Target, a DUF3305 domain-containing protein from Oceanospirillum: MREQKQNNVRLLGIELSPLELRSGRWVLHEWQIDNLWPAPDPEPEEGHQELSKDGNPLTWLPLELHRDERSAYRFNLNSVVPHIFVLCDDTEDDEWLPMQITACQDLAASWLDGEQKVLEYPMPEALQCWIEAFITEHGELIEVKKKKRYAGDKADKRTANREKPSASEKTGDPL

Starting design, a 65-residue minibinder: MDFDEFFEEHPDNYRVLKRLRRILERLARDGNDEWFEVELRFMRRLMGEEFYEFKVEQYERLRRR

Predicted complex (target, then binder):
């Protein structure tokens, strides 16, 4: 049966709009991500293409989270502005077509090293929260080696931290 | 409902829920209904049906200006 929503996948709509870059008499036509949409209910099929209300191309692709990429997600989330990355292909009509979306900076970097078309977009806070929950559920940094020597610090206290949140009485916390 | 026991067994969910509630408030304030509905469903999956049924009306009121 379908309708099995995995906690590690969200379908997202990637809306592109044309971008014109000018330098002197030269004009370059590229594309940019205009918005990132959450999936409606019922969800479109993966890969579905339509026009947005503004007439822009909109492509629905799954953002999948993988346990072996958790450290890359943490690195992304720790940046000043976390981003989502979209790999695009050229079409015969000079439009760019989103092919894959990821939160893994390492994968995006490998796409750029292959000189592919990669777009980035600030990660909506909702996705940041979701990815944080995923990392926490599957254990932080499981395969991260000891990082370089930030020495000093390690001296000690990194308590075996599994303290429950002590203390915080439930003071009417408005959950 | 034994939410205290639930959070003792899932302490990370408490922290995520607090952040999620702040996100829902912001989405409601901004009128971003599309993300609001999706994040309500995420809260439902994170916390389960009993919590969702207990809290959903409070979150929906956030959108009622």

All structures and outcomes here are computed, so each comparison reflects a prediction and not a laboratory measurement.

## Variant 1: F7Y, K18E, F42A

In the starting design, the initial lead, Phe7 in helix 1 grazes target Lys170, Lys18 in helix 2 rests against target Leu175, and Phe42 in helix 3 lies on target Trp130. The variant underperforms in silico by a wide margin and yields no reliable complex. Stripping the side chain that covers Trp130 is a plausible cause, although the three substitutions cannot be separated.

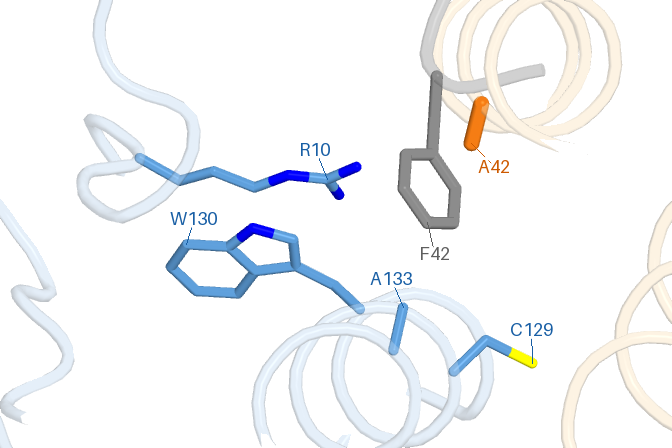
F42A beside target Arg10, Cys129, Trp130 and Ala133, with the old side chain in gray, the new one in orange and target residues in blue. These views use one predicted model apiece and draw its polar contacts as dashes; only those that persist from model to model count as bonds in the text.

## Variant 2: Y14A, E34R, E39A

Binder Tyr14 in helix 2 contacts target Leu175. In helix 3, Glu34 lies against target Trp37 and Pro38, while Glu39 touches target Ala126 and forms a salt bridge with target Arg10. This combination severely underperforms the starting design, and its placement is uncertain. Losing an aromatic ring and both acids at once may disturb too much of the interface.

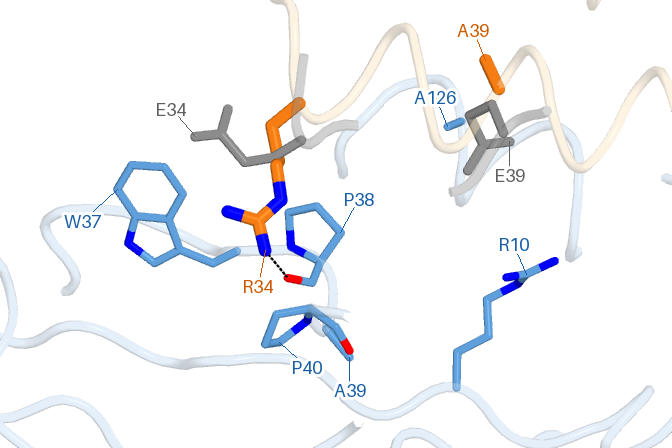
E34R and E39A near target Arg10, Trp37, Pro38 and Ala126.

## Variant 3: E34D

Binder Glu34, which contacts target Trp37 and Pro38, is shortened with its charge intact. Performance in silico is essentially unchanged, and the starting design remains the lead. Asp34 reaches only Pro38. As the binder shifts, its Arg19 gains a hydrogen bond to target Gln128 and its Leu17 leaves target Leu175, so gains and losses may cancel.

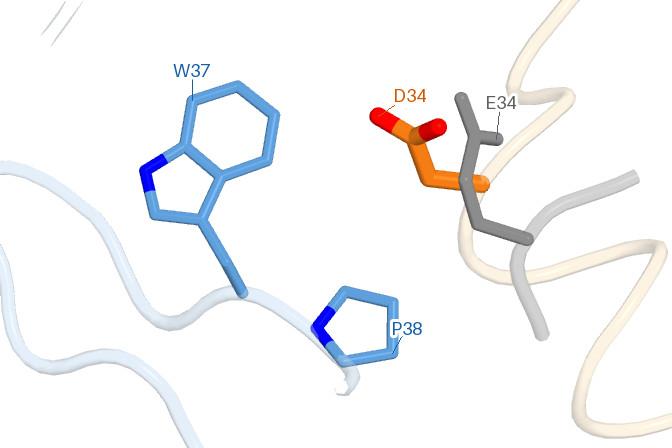
E34D beside target Trp37 and Pro38.

## Variant 4: L20K

Leu20, in binder helix 2, makes only light contact with target Cys129. The lysine variant falls far below the current lead, with no dependable binding pose. Leucine may support the binder's own helix packing, or a charge may be costly next to the largely nonpolar surface around target Cys129 and Trp130.

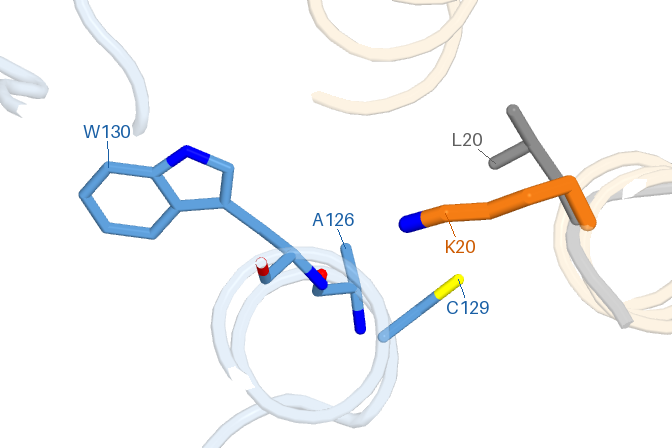
L20K, overlaid on the earlier pose, near target Ala126, Cys129 and Trp130.

## Variant 5: D4E

Binder Asp4 in helix 1 brushes target Lys170. Lengthening it gives a variant that underperforms in silico. The pose moves and Glu4 brushes target Ser166 instead, but such marginal contacts do not explain the decline.

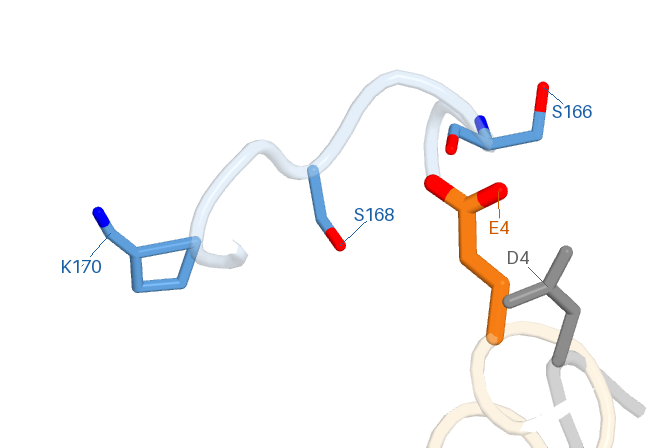
D4E near target Ser166, Ser168 and Lys170.

## Variant 6: F7Y, P11H, R41M

Binder Phe7 grazes target Lys170, Pro11 in the following loop has no persistent contact, and Arg41 in helix 3 skims target Ala39 and Asp41. The variant underperforms the current lead. It adopts a different pose, with Met41 against target Pro38 and neither Tyr7 nor His11 steadily engaged. Replacing the rigid proline could alter the loop, but no substitution is isolated.

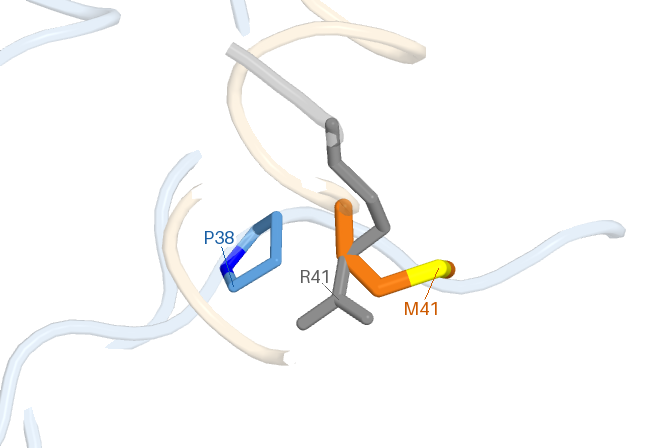
R41M beside target Pro38, with the old binder overlaid on the new pose.

## Variant 7: V38F

Val38, in binder helix 3, contacts only target Pro38. The phenylalanine variant outperforms in silico and becomes the current lead.

The ring retains Pro38 and extends to target Arg10, Ala126 and Leu127, suggesting that it fills a mostly nonpolar space that valine leaves open. In the adjusted pose, binder Tyr14, Trp35 and Phe42 gain contacts with target Pro165, Trp37 and Cys129, respectively. These gains apparently outweigh the loss of binder Glu39's salt bridge to Arg10 and of Val16's contact with target Ala133.

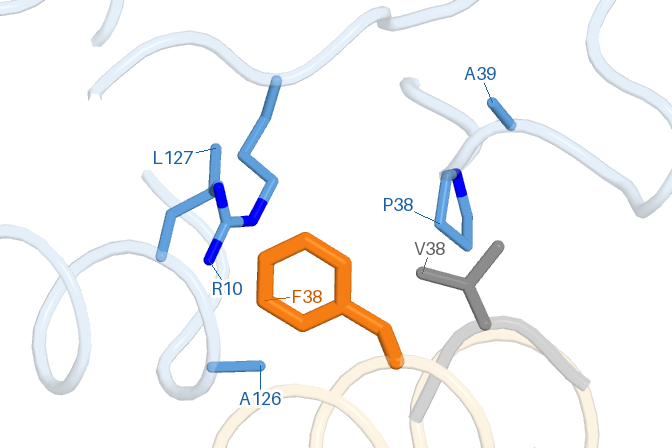
V38F among target Arg10, Pro38, Ala126 and Leu127.

## Variant 8: M1L, R41D, F42V

Binder Met1 has no lasting target contact. In helix 3, Arg41 now hydrogen-bonds to the backbone of target Ala39, and Phe42 covers target Cys129, Trp130 and Ala133. The variant outperforms the current lead, and all three substitutions are carried forward.

Asp41 forms a salt bridge with target Arg10, Val42 retains Trp130, and Leu1 stays unengaged. Binder Phe38 now reaches Trp130 and Val16 regains Ala133, while Tyr14 leaves target Leu175 and Asp12 moves away from the like-charged target Glu140. Better charge pairing and more room for Phe38 could both contribute.

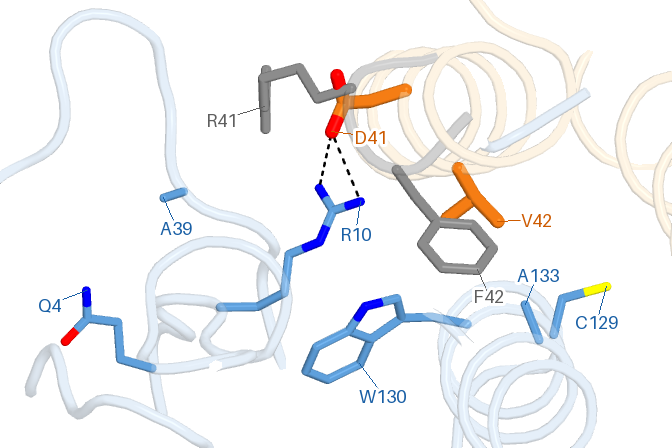
F42V and R41D near target Arg10, Ala39, Cys129, Trp130 and Ala133.

## Variant 9: D30R

Asp30, in binder helix 2, has no consistent contact with the target. Reversing its charge produces a variant that underperforms in silico. Arg30 is equally unengaged, so the effect is probably indirect. In the shifted pose, binder Trp35 gains target Leu12, but Asp12 and Ile23 lose target Thr136 and Cys129.

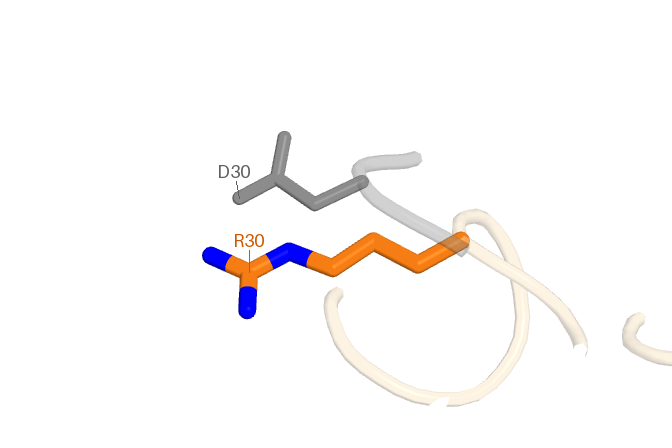
D30R, with no target residue close enough to be drawn.

## Variant 10: W35I, E39Y, R45Q

All three positions lie in binder helix 3. Trp35 hydrogen-bonds to the backbone of target Leu36 and nestles among Leu36, Trp37, Pro38, Pro124, Ala126 and Leu127. Glu39 contacts target Ala126 and Cys129, and Arg45 hydrogen-bonds to the backbone of target Asn7, close to the like-charged Arg10.

The variant underperforms drastically, and no trustworthy complex emerges. W35I is the leading suspect, since isoleucine offers neither the broad ring nor its hydrogen-bond donor, though the other substitutions may contribute.

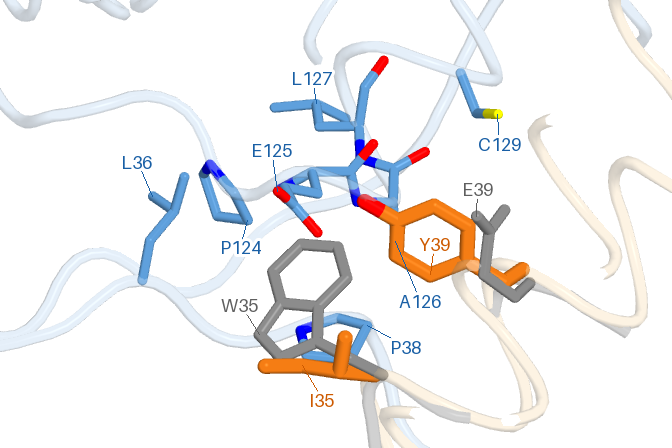
W35I and E39Y, overlaid on the earlier pose, near target Leu36, Pro38, Pro124, Ala126, Leu127 and Cys129.

## Variant 11: R45N

This substitution changes only binder Arg45, which contacts target Asn7 and sits near target Arg10. The result is comparable in silico, and the current lead is retained. Asn45 still hydrogen-bonds to Asn7 as the pose adjusts. Removing the like-charge pairing may offset the reduced packing, or neither may matter much.

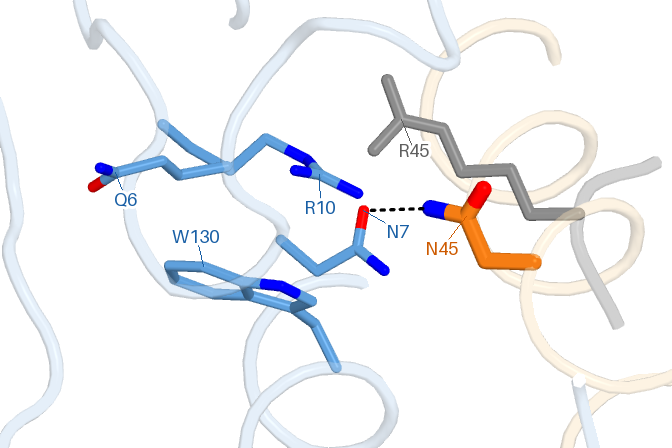
R45N near target Gln6, Asn7, Arg10 and Trp130.

## Variant 12: V16A

Val16, in binder helix 2, rests on target Ala133. With alanine in its place, the design underperforms the current lead. The pose shifts and Ala16 makes no steady contact, suggesting that a methyl group is too short to reach this small nonpolar patch.

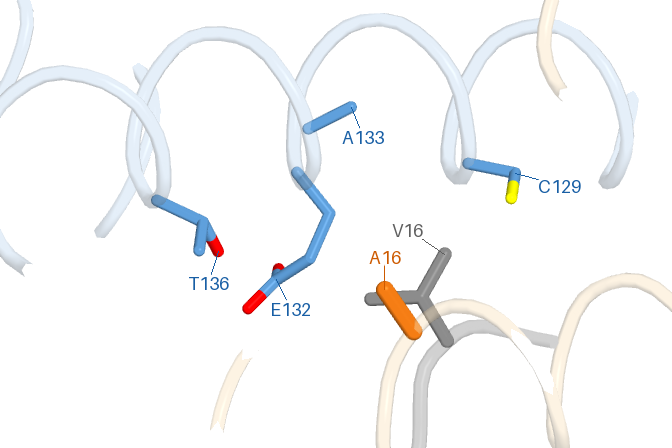
V16A near target Cys129, Glu132, Ala133 and Thr136.

## Variant 13: D12N, R15A, R26Q

Binder Asp12, in the loop before helix 2, touches target Thr136. Within that helix, Arg15 forms a salt bridge with target Glu132 near the like-charged Arg74, and Arg26 forms another with target Glu125. The variant performs on a par with the current lead and is not carried forward.

Asn12 retains Thr136, Ala15 disengages, and Gln26 only brushes Glu125. Both salt bridges appear dispensable in this combination, perhaps because binder Ile23 and Arg45 gain packing with target Ala126 and Arg10.

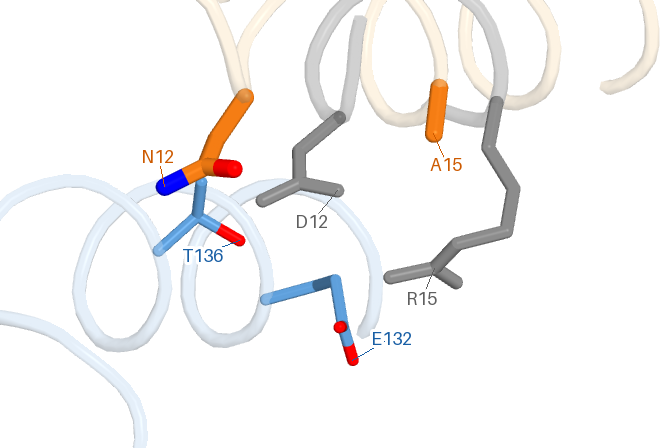
D12N and R15A near target Glu132 and Thr136.

## Variant 14: R26F, F38Y, V42T

Binder Arg26 pairs with target Glu125, Phe38 sits among target Arg10, Pro38, Ala126, Leu127 and Trp130, and Val42 also contacts Trp130. The variant underperforms in silico by a large margin, with no reliable pose. F38Y and V42T each bring a hydroxyl to the nonpolar surface around Trp130, where shedding water could be costly. R26F also removes a salt bridge, so the cause remains unresolved.

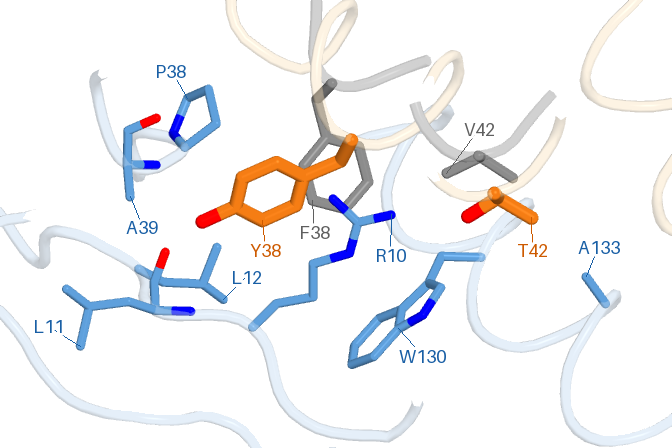
F38Y and V42T, overlaid on the earlier pose, near target Arg10, Leu12, Pro38, Trp130 and Ala133.

## Variant 15: I23V, F38Y, V42I

Ile23, in binder helix 2, contacts target Glu125 and Cys129, while binder Phe38 and Val42 share target Trp130. These conservative substitutions leave the variant far behind the current lead.

Val23 and Ile42 preserve the earlier contacts. Tyr38 hydrogen-bonds to target Arg10 but loses Trp130, and binder Arg45 comes up against the like-charged target Lys5. Both variants containing F38Y fare poorly, which suggests that the site disfavors the hydroxyl, although neither tests it alone.

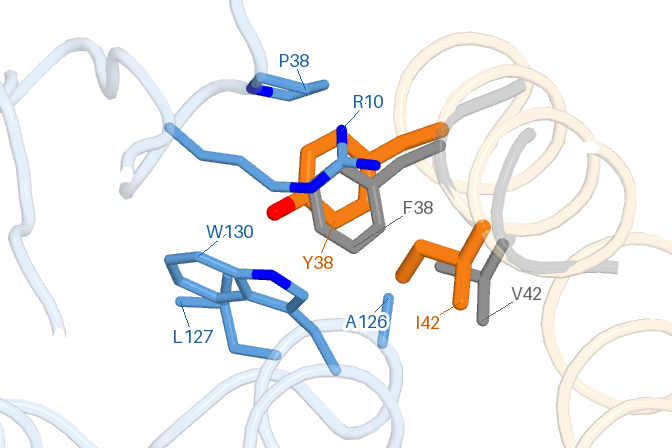
F38Y and V42I among target Arg10, Pro38, Ala126, Leu127 and Trp130, with the old binder overlaid on the new pose.

## Variant 16: H10R, R15A, F38M

Binder His10 is a loop residue without steady contacts, Arg15 pairs with target Glu132, and Phe38 occupies the site between target Pro38 and Trp130. In silico, the variant underperforms heavily.

Neither new residue at binder positions 10 and 15 engages the target, and Met38 loses Pro38. Binder Trp35 gains target Leu12 but forfeits its hydrogen bond to Leu36, while Asp12 and Glu34 lose target Thr136 and Trp37. Since R15A is tolerated in variant 13, the likelier cause is replacing a flat ring with a flexible chain, though H10R cannot be excluded.

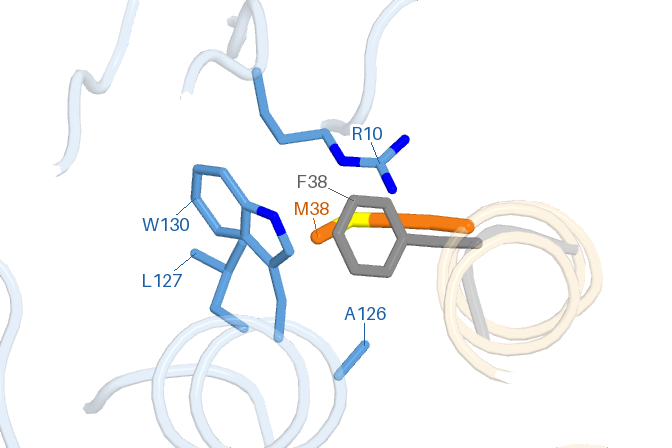
F38M near target Arg10, Ala126, Leu127 and Trp130, with the old binder overlaid on the new pose.

## Variant 17: N13S, I23A, R65Q

Binder Asn13, just before helix 2, grazes target Thr136. Ile23 contacts target Glu125 and Cys129, and the terminal Arg65 is unengaged. The variant outperforms in silico and, with all three substitutions, becomes the current lead.

Ser13 and Gln65 behave much like their predecessors, while Ala23 retains only Glu125. Binder Arg15 now lies against target Arg74 and Glu132, Arg19 also approaches Arg74, and Asp12 leaves Thr136. The smaller residue at position 23 may let helix 2 settle more favorably, but its contribution is not isolated.

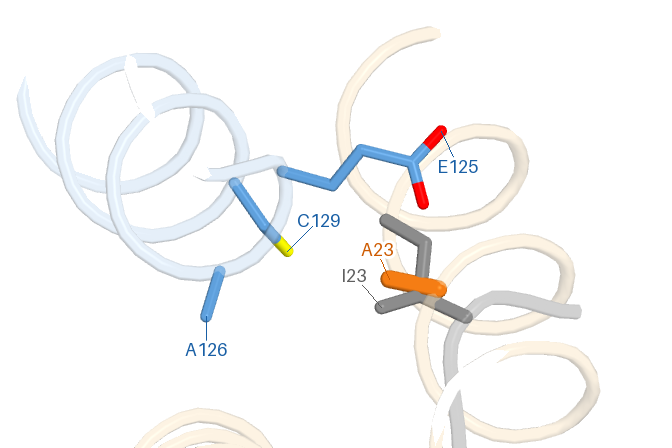
I23A beside target Glu125, Ala126 and Cys129.

## Variant 18: F3W, L27Y, E34L

Binder Phe3 in helix 1 has no stable target contact, Leu27 in helix 2 skims target Ala126, and Glu34 lies against target Trp37 and Pro38. The variant markedly underperforms the current lead.

Tyr27 contacts Ala126 and hydrogen-bonds to the backbone of target Glu125 and Ala126, but Leu34 retains only Pro38 and Trp3 remains unengaged. Binder Arg19 and Trp35 also lose packing with target Leu77 and Leu36. The new hydrogen bonds apparently do not compensate for the other changes.

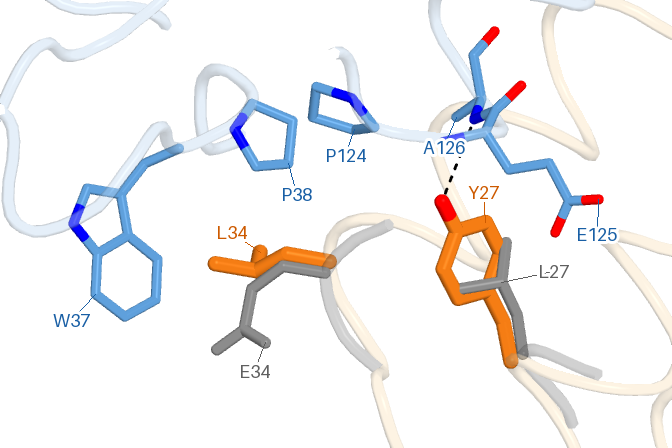
E34L and L27Y near target Trp37, Pro38, Pro124, Glu125 and Ala126.

## Variant 19: R26N, L27Y, E34L

The substitutions at binder Leu27, near target Ala126, and Glu34, on target Trp37 and Pro38, now accompany a change at Arg26, the salt-bridge partner of target Glu125. The variant roughly matches the current lead in silico and does not replace it.

Asn26 hydrogen-bonds to Glu125, Tyr27 again bonds to the target backbone, and Leu34 keeps both Trp37 and Pro38. L27Y and E34L can therefore be accommodated. The drop in variant 18 may stem from F3W disturbing the binder's fold, or from Tyr27 fitting less well beside arginine than beside asparagine.

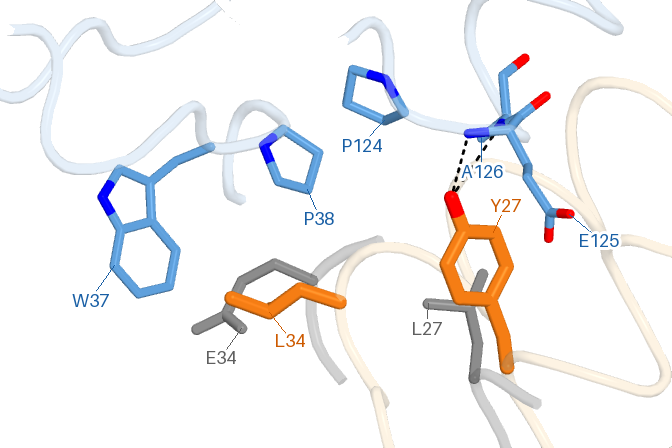
L27Y and E34L near target Trp37, Pro38, Pro124, Glu125 and Ala126.

## Final design and target preferences

The best design overall is variant 17: LDFDEFFEEHPDSYRVLKRLRRALERLARDGNDEWFEFELDVMRRLMGEEFYEFKVEQYERLRRQ

It carries M1L, N13S, I23A, V38F, R41D, F42V and R65Q. It far outperforms the starting design in silico, and its interface is predicted with confidence.

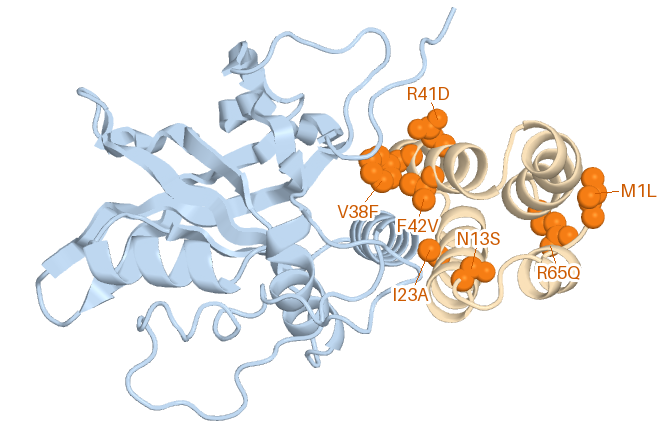
The final complex, with the target in pale blue, the binder in pale orange and side chains that differ from the start as orange spheres.

The predictions favor an interface centered on two aromatic residues in binder helix 3. Trp35 spans the target surface around Trp37, Pro38 and Pro124 and hydrogen-bonds to the Leu36 backbone. Phe38, the only improvement demonstrated by a single substitution, fits among target Arg10, Pro38, Ala126, Leu127 and Trp130. Beside it, the favored combination is a compact nonpolar Val42 on target Trp130 and an acidic Asp41 opposite target Arg10.

In helix 2, the predictions favor nonpolar Val16 on target Ala133 and Leu20 on target Cys129, with a small residue at position 23. Binder Arg19 forms a salt bridge with target Glu132 and hydrogen-bonds to Gln128 and the Leu77 backbone, although it is never varied. Peripheral binder positions 15, 26, 34 and 45 accept some alternatives without a clear gain.

The predictions disfavor lysine at binder position 20, alanine at 16, glutamate at 4 and arginine at 30, the last two despite little or no direct contact. On the evidence of combined substitutions, they also argue against replacing Trp35, exchanging Phe38 for tyrosine or methionine, or placing alanine or threonine at position 42.